The binder covers one face of the N-terminal helix of a DUF4440 domain-containing protein from Streptosporangiaceae, along with neighbouring strands and loops. It is a nanobody (VHH), numbered here sequentially along its chain. All structures and binding outcomes below are computed, not measured.

Target sequence: MSLAPVETAQHVAVALQEAHAREDVDRYVELFDPAATWITSRGTLIVGRKELAEYLARVMPGGLAGGSVAYRVAHARPAGDGAAVVVIEQEYRRADGTLKEVGGRHRHTYVVTTESAGEWSIVAGQNTTVAADA

Starting binder: QVQLQESGGGLVQPGGSLRLSCAASGRTFSTNISSWFRQAPGKEREFVAVATYGGRYPFYADSVQGRFTVSRDDAKNTVYLQMNSLKPEDTAVYYCAITFLDPPKQIQYYWGQGTQVTVSA

Here is the predicted structure of the unmutated complex.
């Protein structure tokens, strides 16, 4: 019996949060399949770990500016055998703990596969910035 | 190399409350995901609640949402499940489970022995 999608989603959320909180590009990128796609909040398509690592190297170090980031599972469902769709809400907060007013909330949709023996990998992800009126 | 021990189960009347505890020994809680599962007689084990690292964004099964609260005390390596407004259908053996993120991307649960919760008039 495979794990419920919500269990996989929690692992994905925590792993991403831990890597992001450390601003550790390599740790973040390893969560993705080597051929994974990512679409940035500005709509830029990134294909593969090499491009993802180059992108994250430009934006992740120092990006929290002493604040924090949280990843929270909002939804998870199966997408056929060995795959799940995972929706995660991402929130940025300033060092004083307040929510960043502009660009502080995002929703990510991920496609996640479970390979052998419970190993998961992100094969696709997309970042949507949540507008204040959304 | 982690051992989990649940406690706090028992017999309670419908509408009552119980608080379950899950004490972990061995590895620390700081990089793990702690979950509660339950299994009623003749049924498959089902997910109840999960406490994420830091405990700020728990997730609950629909059947317990609004009645159960999961929390963590990382200094004590203990996870709690506060169970309010209990119903007969909550009767089950409750299991604590944890998984670590080292190595990342690998999901493997360590299970406790379980504690019986019985809700009957």
């Amino acid at each position: 019996m495979s794990l419920a999608p919500v269990e996989t989603a929690q692992h994905v959320a925590v792993a991403l949060q831990e890597a992001h909180a450390r601003e550790d590009v390599d740790r973040y990128v390893e969560l993705f399949d080597p051929a994974a796609t990512w679409i940035t909040s500005r709509g830029t398509l990134i294909v593969g770990r090499k491009e993802l690592a180059e992108y994250l190297a430009r934006v992740m170090p120092g990006g929290l500016a002493g604040g924090s980031v949280a990843y929270r599972v909002a939804h998870a469902r199966p997408a056929g055998d060995g795959a799940a769709v995972v929706v995660i809400e991402q929130e940025y907060r300033r060092a004083d703990g307040t929510l960043k007013e502009v660009g502080g909330r995002h929703r990510h949709t991920y496609v996640v596969t479970t390979e052998s023996a419970g190993e998961w990998s992100i094969v696709a992800g997309q970042n949507t910035t949540v507008a204040a009126d959304a | 190399q982690v051992q989990l021990q649940e406690s706090g189960g028992g017999l309670v009347q419908p509408g009552g409350s119980l608080r379950l505890s899950c004490a972990a020994s061995g590895r620390t809680f700081s990089t793990n995901i702690s979950s509660w599962f339950r299994q009623a007689p003749g049924k498959e084990r089902e997910f109840v609640a999960v406490a994420t690292y830091g405990g700020r964004y728990p997730f609950y099964a629909d059947s317990v949402q609004g009645r159960f609260t999961v929390s963590r005390d990382d200094a004590k390596n203990t996870v709690y499940l506060q169970m309010n407004s209990l119903k007969p259908e909550d009767t089950a053996v409750y299991y604590c489970a944890i998984t670590f993120l080292d190595p990342p991307k690998q999901i493997q649960y360590y299970w406790g022995q379980g504690t019986q919760v019985t809700v009957s008039a």

Each design modifies the reference, meaning the best binder so far, and is compared with it. The starting binder is the first reference.

V50Y+L101E changes the binder's Val50 in CDR2, which rests against target Gln10, and Leu101 in CDR3, which lies on target His11 and Val14. In this variant, predicted binding is far weaker than in the reference. No reliable pose emerges, so the new contacts are unknown. A bulky ring at 50 may crowd the helix, or a charge at 101 may sit poorly beside a valine.

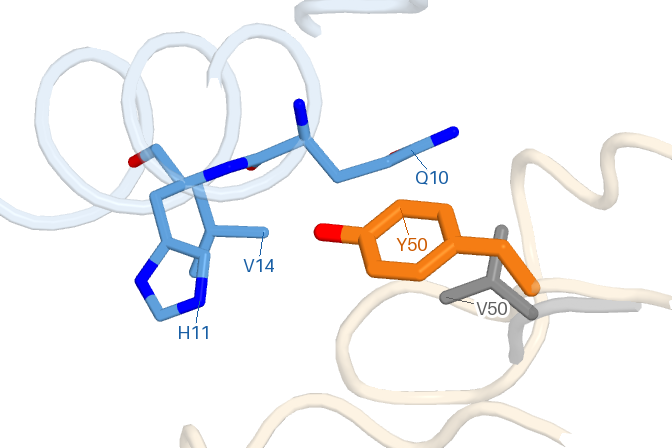
V50Y overlaid on the reference pose, with the old side chain gray, the new one orange, and target Gln10, His11 and Val14 blue. The close-ups each come from a single predicted structure, whose polar contacts are dashed; the text counts only contacts that most of the models share.

Y57W+L101F enlarges the binder's Tyr57, a CDR2 residue touching target Ala70 and Arg72, along with Leu101. This variant is predicted to engage the target far less strongly than the reference does. It cannot be placed with confidence, and either larger side chain could be at fault.

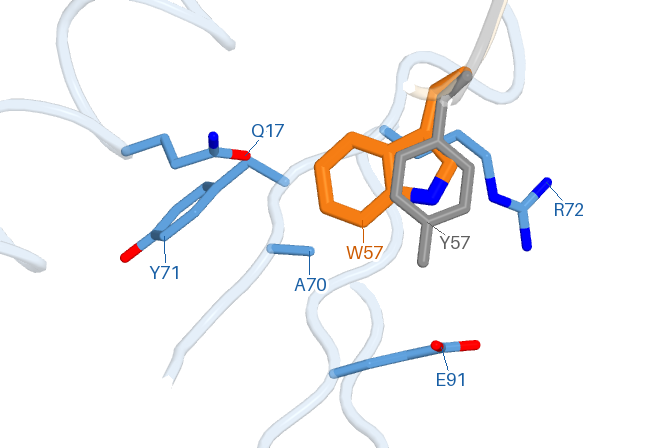
Y57W overlaid on the reference pose, near target Gln17, Ala70, Tyr71, Arg72 and Glu91.

S30T+L101F pairs the same Leu101 substitution with one at CDR1 Ser30, which has no steady target contact. The prediction makes this a loser for binding, again with an uncertain pose. Every design replacing Leu101 has fared worse, which casts suspicion on that change without isolating it.

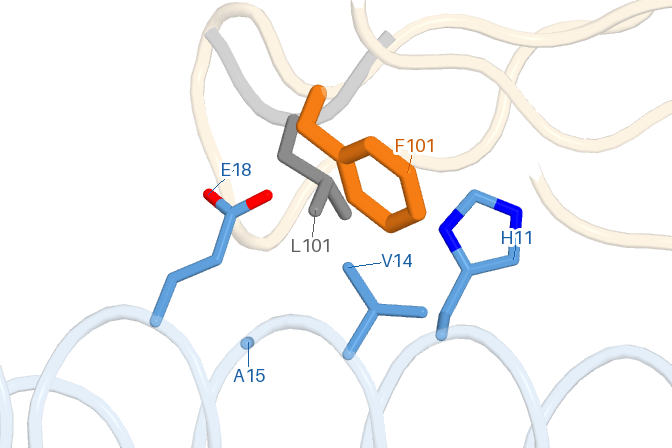
L101F beside target His11, Val14, Ala15 and Glu18.

K105R+Q106T alters CDR3. The binder's Lys105 hydrogen-bonds to the backbone of target Glu30, pairs backbones with Trp120, and touches Leu31 and Ser121. Its neighbour Gln106 hydrogen-bonds to the backbone of target Ala117. In this variant, modelled binding is stronger, and it becomes the reference. Arg105 keeps the lysine's backbone bonds and adds a salt bridge to target Glu119, while Thr106 only grazes the target. Arginine's longer reach and broad charged tip plausibly help, despite the target's positive Arg49 nearby, though the substitutions are not separated here.

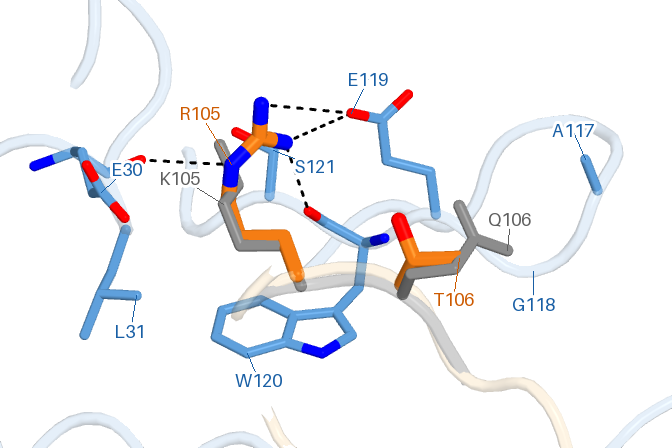
K105R+Q106T among target Glu30, Leu31 and Ala117 through Ser121.

N32S+G55S changes the binder's Asn32 in CDR1 and Gly55 in CDR2, neither in lasting contact with the target. The variant is expected to engage about as strongly as the reference and is not kept. Neither serine makes steady contact either, which probably explains the tie.

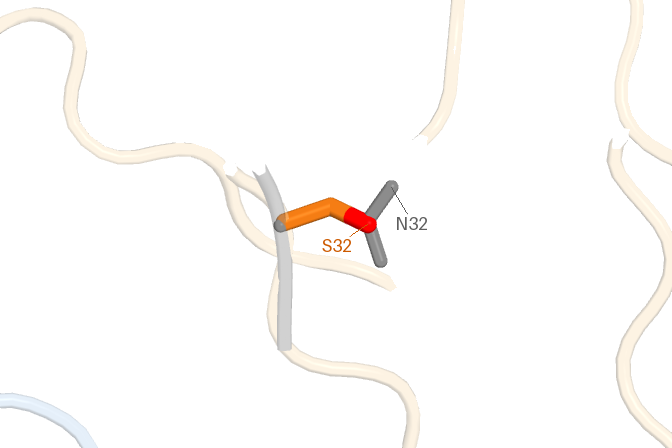
N32S, with no target residue close enough to be drawn.

V50W+P104R replaces the binder's Val50, against target Gln10, and CDR3 Pro104, against target Glu30. It is a heavy loser for predicted binding and yields no dependable pose. As with tyrosine, a large ring may not fit at 50, but removing proline could also loosen CDR3.

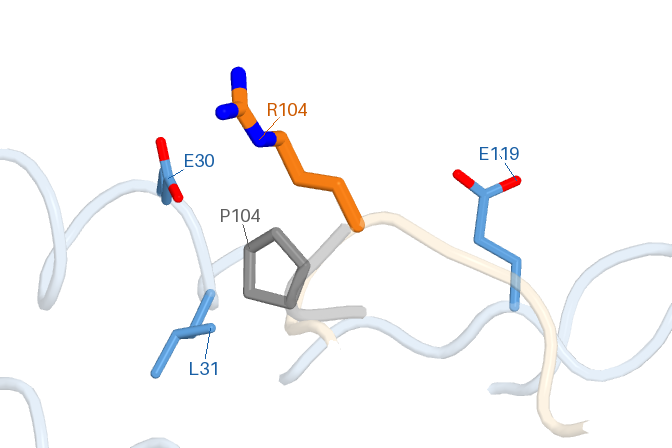
P104R near target Glu30, Leu31 and Glu119.

N32S+T99S revisits the non-contacting Asn32 and trims the binder's Thr99, a CDR3 residue leaning on target His11. Predicted binding is stronger in this variant, and both substitutions enter the reference. Ser99 hydrogen-bonds to His11, while Ser32 still has no steady partner. Nearby, binder Leu101 trades target Val14 and Ala15 for Trp120. Losing a methyl group may let the hydroxyl at 99 meet the histidine ring. T99S is the likelier contributor, since N32S was earlier part of a tie.

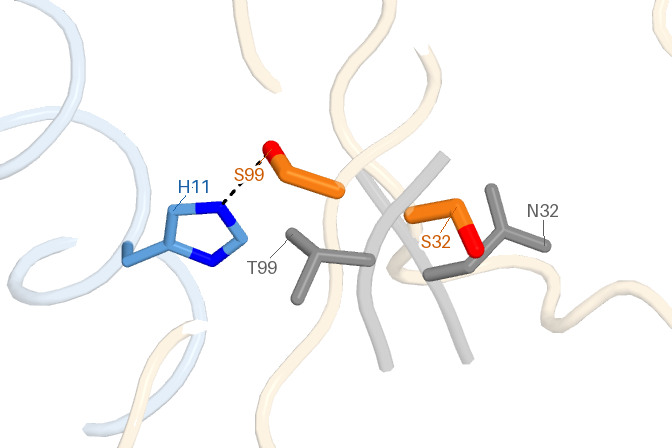
N32S+T99S with target His11.

Y53N+S99T changes CDR2 Tyr53, which lacks a steady contact, and reverts Ser99, the hydrogen-bond partner of target His11. The variant is predicted to engage less strongly than the reference. Thr99 touches His11 without the hydrogen bond, and Asn53 just brushes target Glu18. This supports a role for the serine's bond, although Asn53 may share the blame.

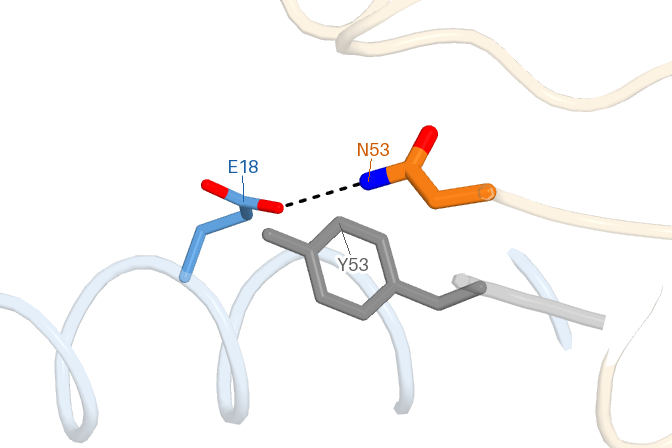
Y53N near target Glu18, with the earlier binder overlaid on the new pose.

Y53F+Y109A removes the hydroxyl of binder Tyr53 and the ring of CDR3 Tyr109, which touches target Leu3 and hydrogen-bonds to Glu7. The pair counts as neutral for predicted binding and is not adopted. Phe53 has no stable contact, and Ala109 retains only Leu3. Binder Ser35 now meets target Glu7 and binder Phe37 meets target Ala4, perhaps offsetting the loss.

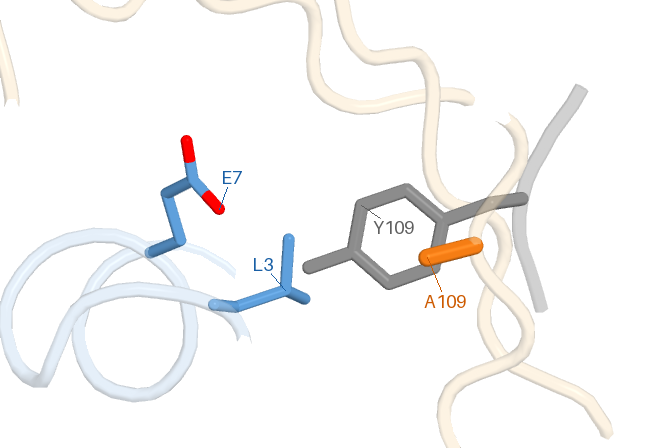
Y109A beside target Leu3 and Glu7.

Y53L+R105H changes the binder's Tyr53 again, together with Arg105, which bonds to target Glu30, Glu119 and Trp120. In this variant, computed binding is weaker than in the reference. His105 holds on to Trp120 but loses the salt bridge, the Glu30 bond and contact with target Leu31. Leu53 scarcely reaches target Glu18. Histidine, shorter and mostly uncharged, probably cannot span this site.

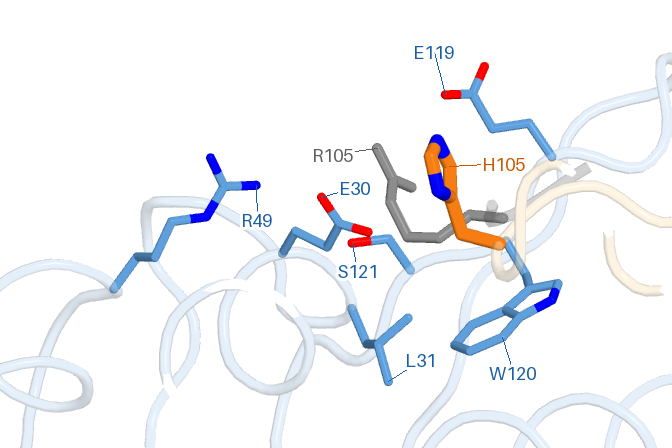
R105H among target Glu30, Leu31, Arg49, Glu119, Trp120 and Ser121.

Y53L+Y109A combines leucine at the non-contacting position 53 with removal of the binder ring lying on target Leu3 and Glu7. The variant is modelled as engaging about as strongly as the reference, which stays. Ala109 again keeps Leu3, and Leu53 finds no steady partner. Leucine being tolerated here points to His105 as the previous design's problem.

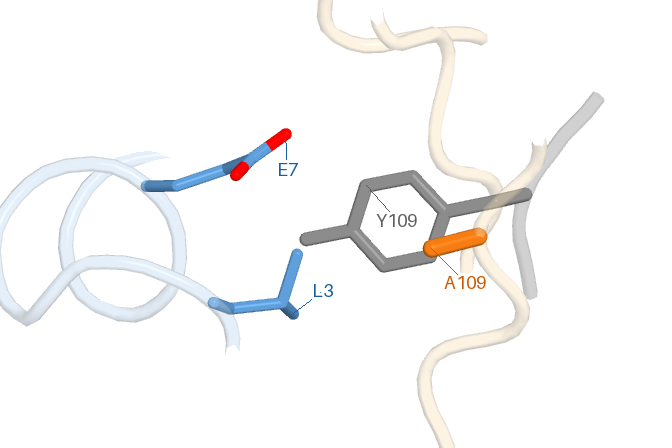
Y109A with target Leu3 and Glu7.

T52I+Y109A joins the same Tyr109 truncation to a substitution at CDR2 Thr52, which in the reference touches target Gln10. This is a predicted winner for binding and becomes the reference. Ile52 contacts both Gln10 and Val14 of the target, and Ala109 stays on Leu3. Because Y109A has appeared in two ties, the gain probably comes from the larger side chain at 52 covering more of the helix.

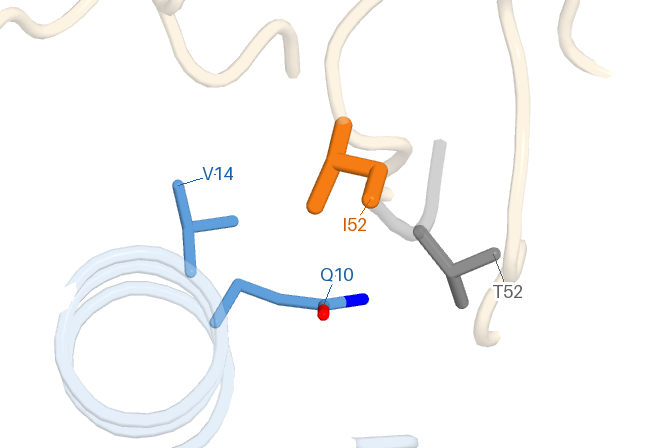
T52I against target Gln10 and Val14.

Y53F+R105K alters the binder's Tyr53, now resting on target Val14, and Arg105, the salt-bridge partner of target Glu119. In this variant, expected binding is weaker than in the reference. Phe53 keeps Val14, while Lys105 retains bonds to target Glu30 and Trp120 but lacks the salt bridge. Positive charge alone seems insufficient without arginine's reach.

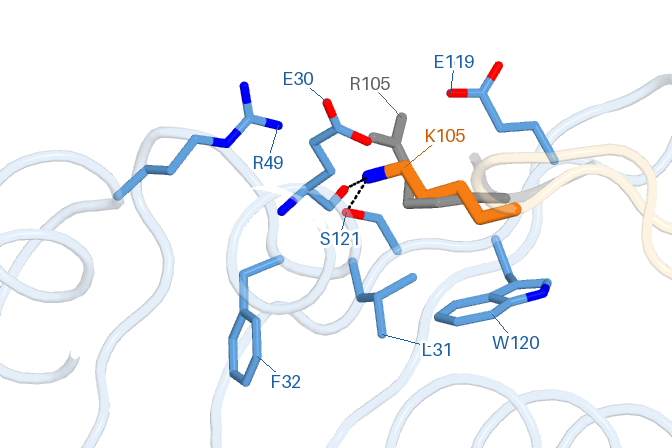
R105K among target Glu30, Leu31, Phe32, Arg49, Glu119, Trp120 and Ser121.

I33W+Y57W puts tryptophan at CDR1 Ile33, which sits on target Gln10 and His11, and at binder Tyr57, which contacts target Gln10 and Arg72. The variant is predicted to engage far less strongly than the reference. With no trustworthy pose, crowding is only a guess. Both designs containing Y57W have fared very poorly, but each also enlarges a residue facing the helix.

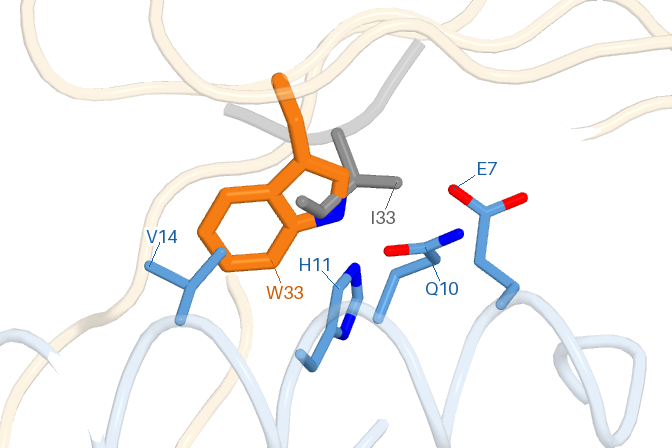
I33W near target Glu7, Gln10, His11 and Val14.

I52R+Y53L replaces the binder's Ile52, on target Gln10 and Val14, and its neighbour Tyr53, also on Val14. The prediction rates the pair neutral for binding, so the reference stands. Arg52 keeps Val14 and hydrogen-bonds to target Gln10, Gln17 and the Tyr71 backbone, while Leu53 has no lasting contact. Arginine's aliphatic stem may stand in for isoleucine, with the new bonds perhaps only repaying the cost of shedding water.

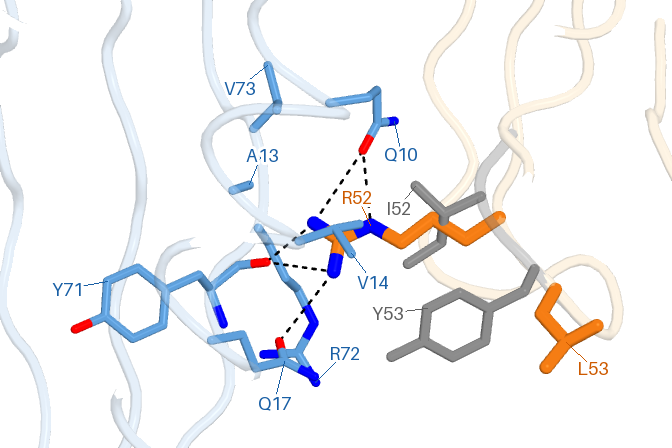
I52R+Y53L near target Gln10, Ala13, Val14, Gln17 and Tyr71 through Val73.

The best design overall is N32S+T52I+T99S+K105R+Q106T+Y109A. It has a confidently modelled interface and is predicted to bind far better than the starting binder.

Final sequence: QVQLQESGGGLVQPGGSLRLSCAASGRTFSTSISSWFRQAPGKEREFVAVAIYGGRYPFYADSVQGRFTVSRDDAKNTVYLQMNSLKPEDTAVYYCAISFLDPPRTIQAYWGQGTQVTVSA

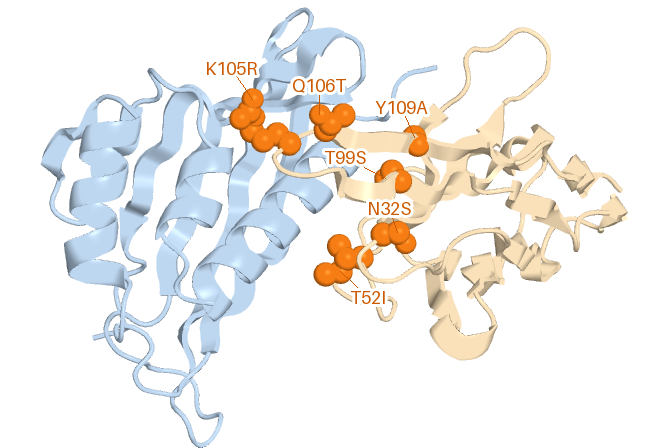
The whole final complex, with the target pale blue, the binder pale orange, and side chains that differ from the start as orange spheres.

The predictions favor a binder that covers the target helix from Val6 to Val14 while CDR3 residues 105 and 107 pair backbones with target Trp120 and Gly118. At binder position 105 they favor arginine, which reaches target Glu119, over lysine or histidine. Position 99 does better with serine, hydrogen-bonded to target His11, than with threonine. Position 52 suits a side chain long enough to meet both Gln10 and Val14 of the target, whether isoleucine or arginine. The binder's Phe37, Phe47 and Phe59 cover the start of the helix, though none is varied here.

Binder position 109 tolerates alanine, and 53 accepts phenylalanine or leucine. The predictions favor keeping the binder's aliphatic Ile33, Val50 and Leu101, along with Tyr57 and Pro104. They argue against aromatic rings at 33, 50 or 101, glutamate at 101, tryptophan at 57 and arginine at 104, with the caution that each is tested only alongside another substitution.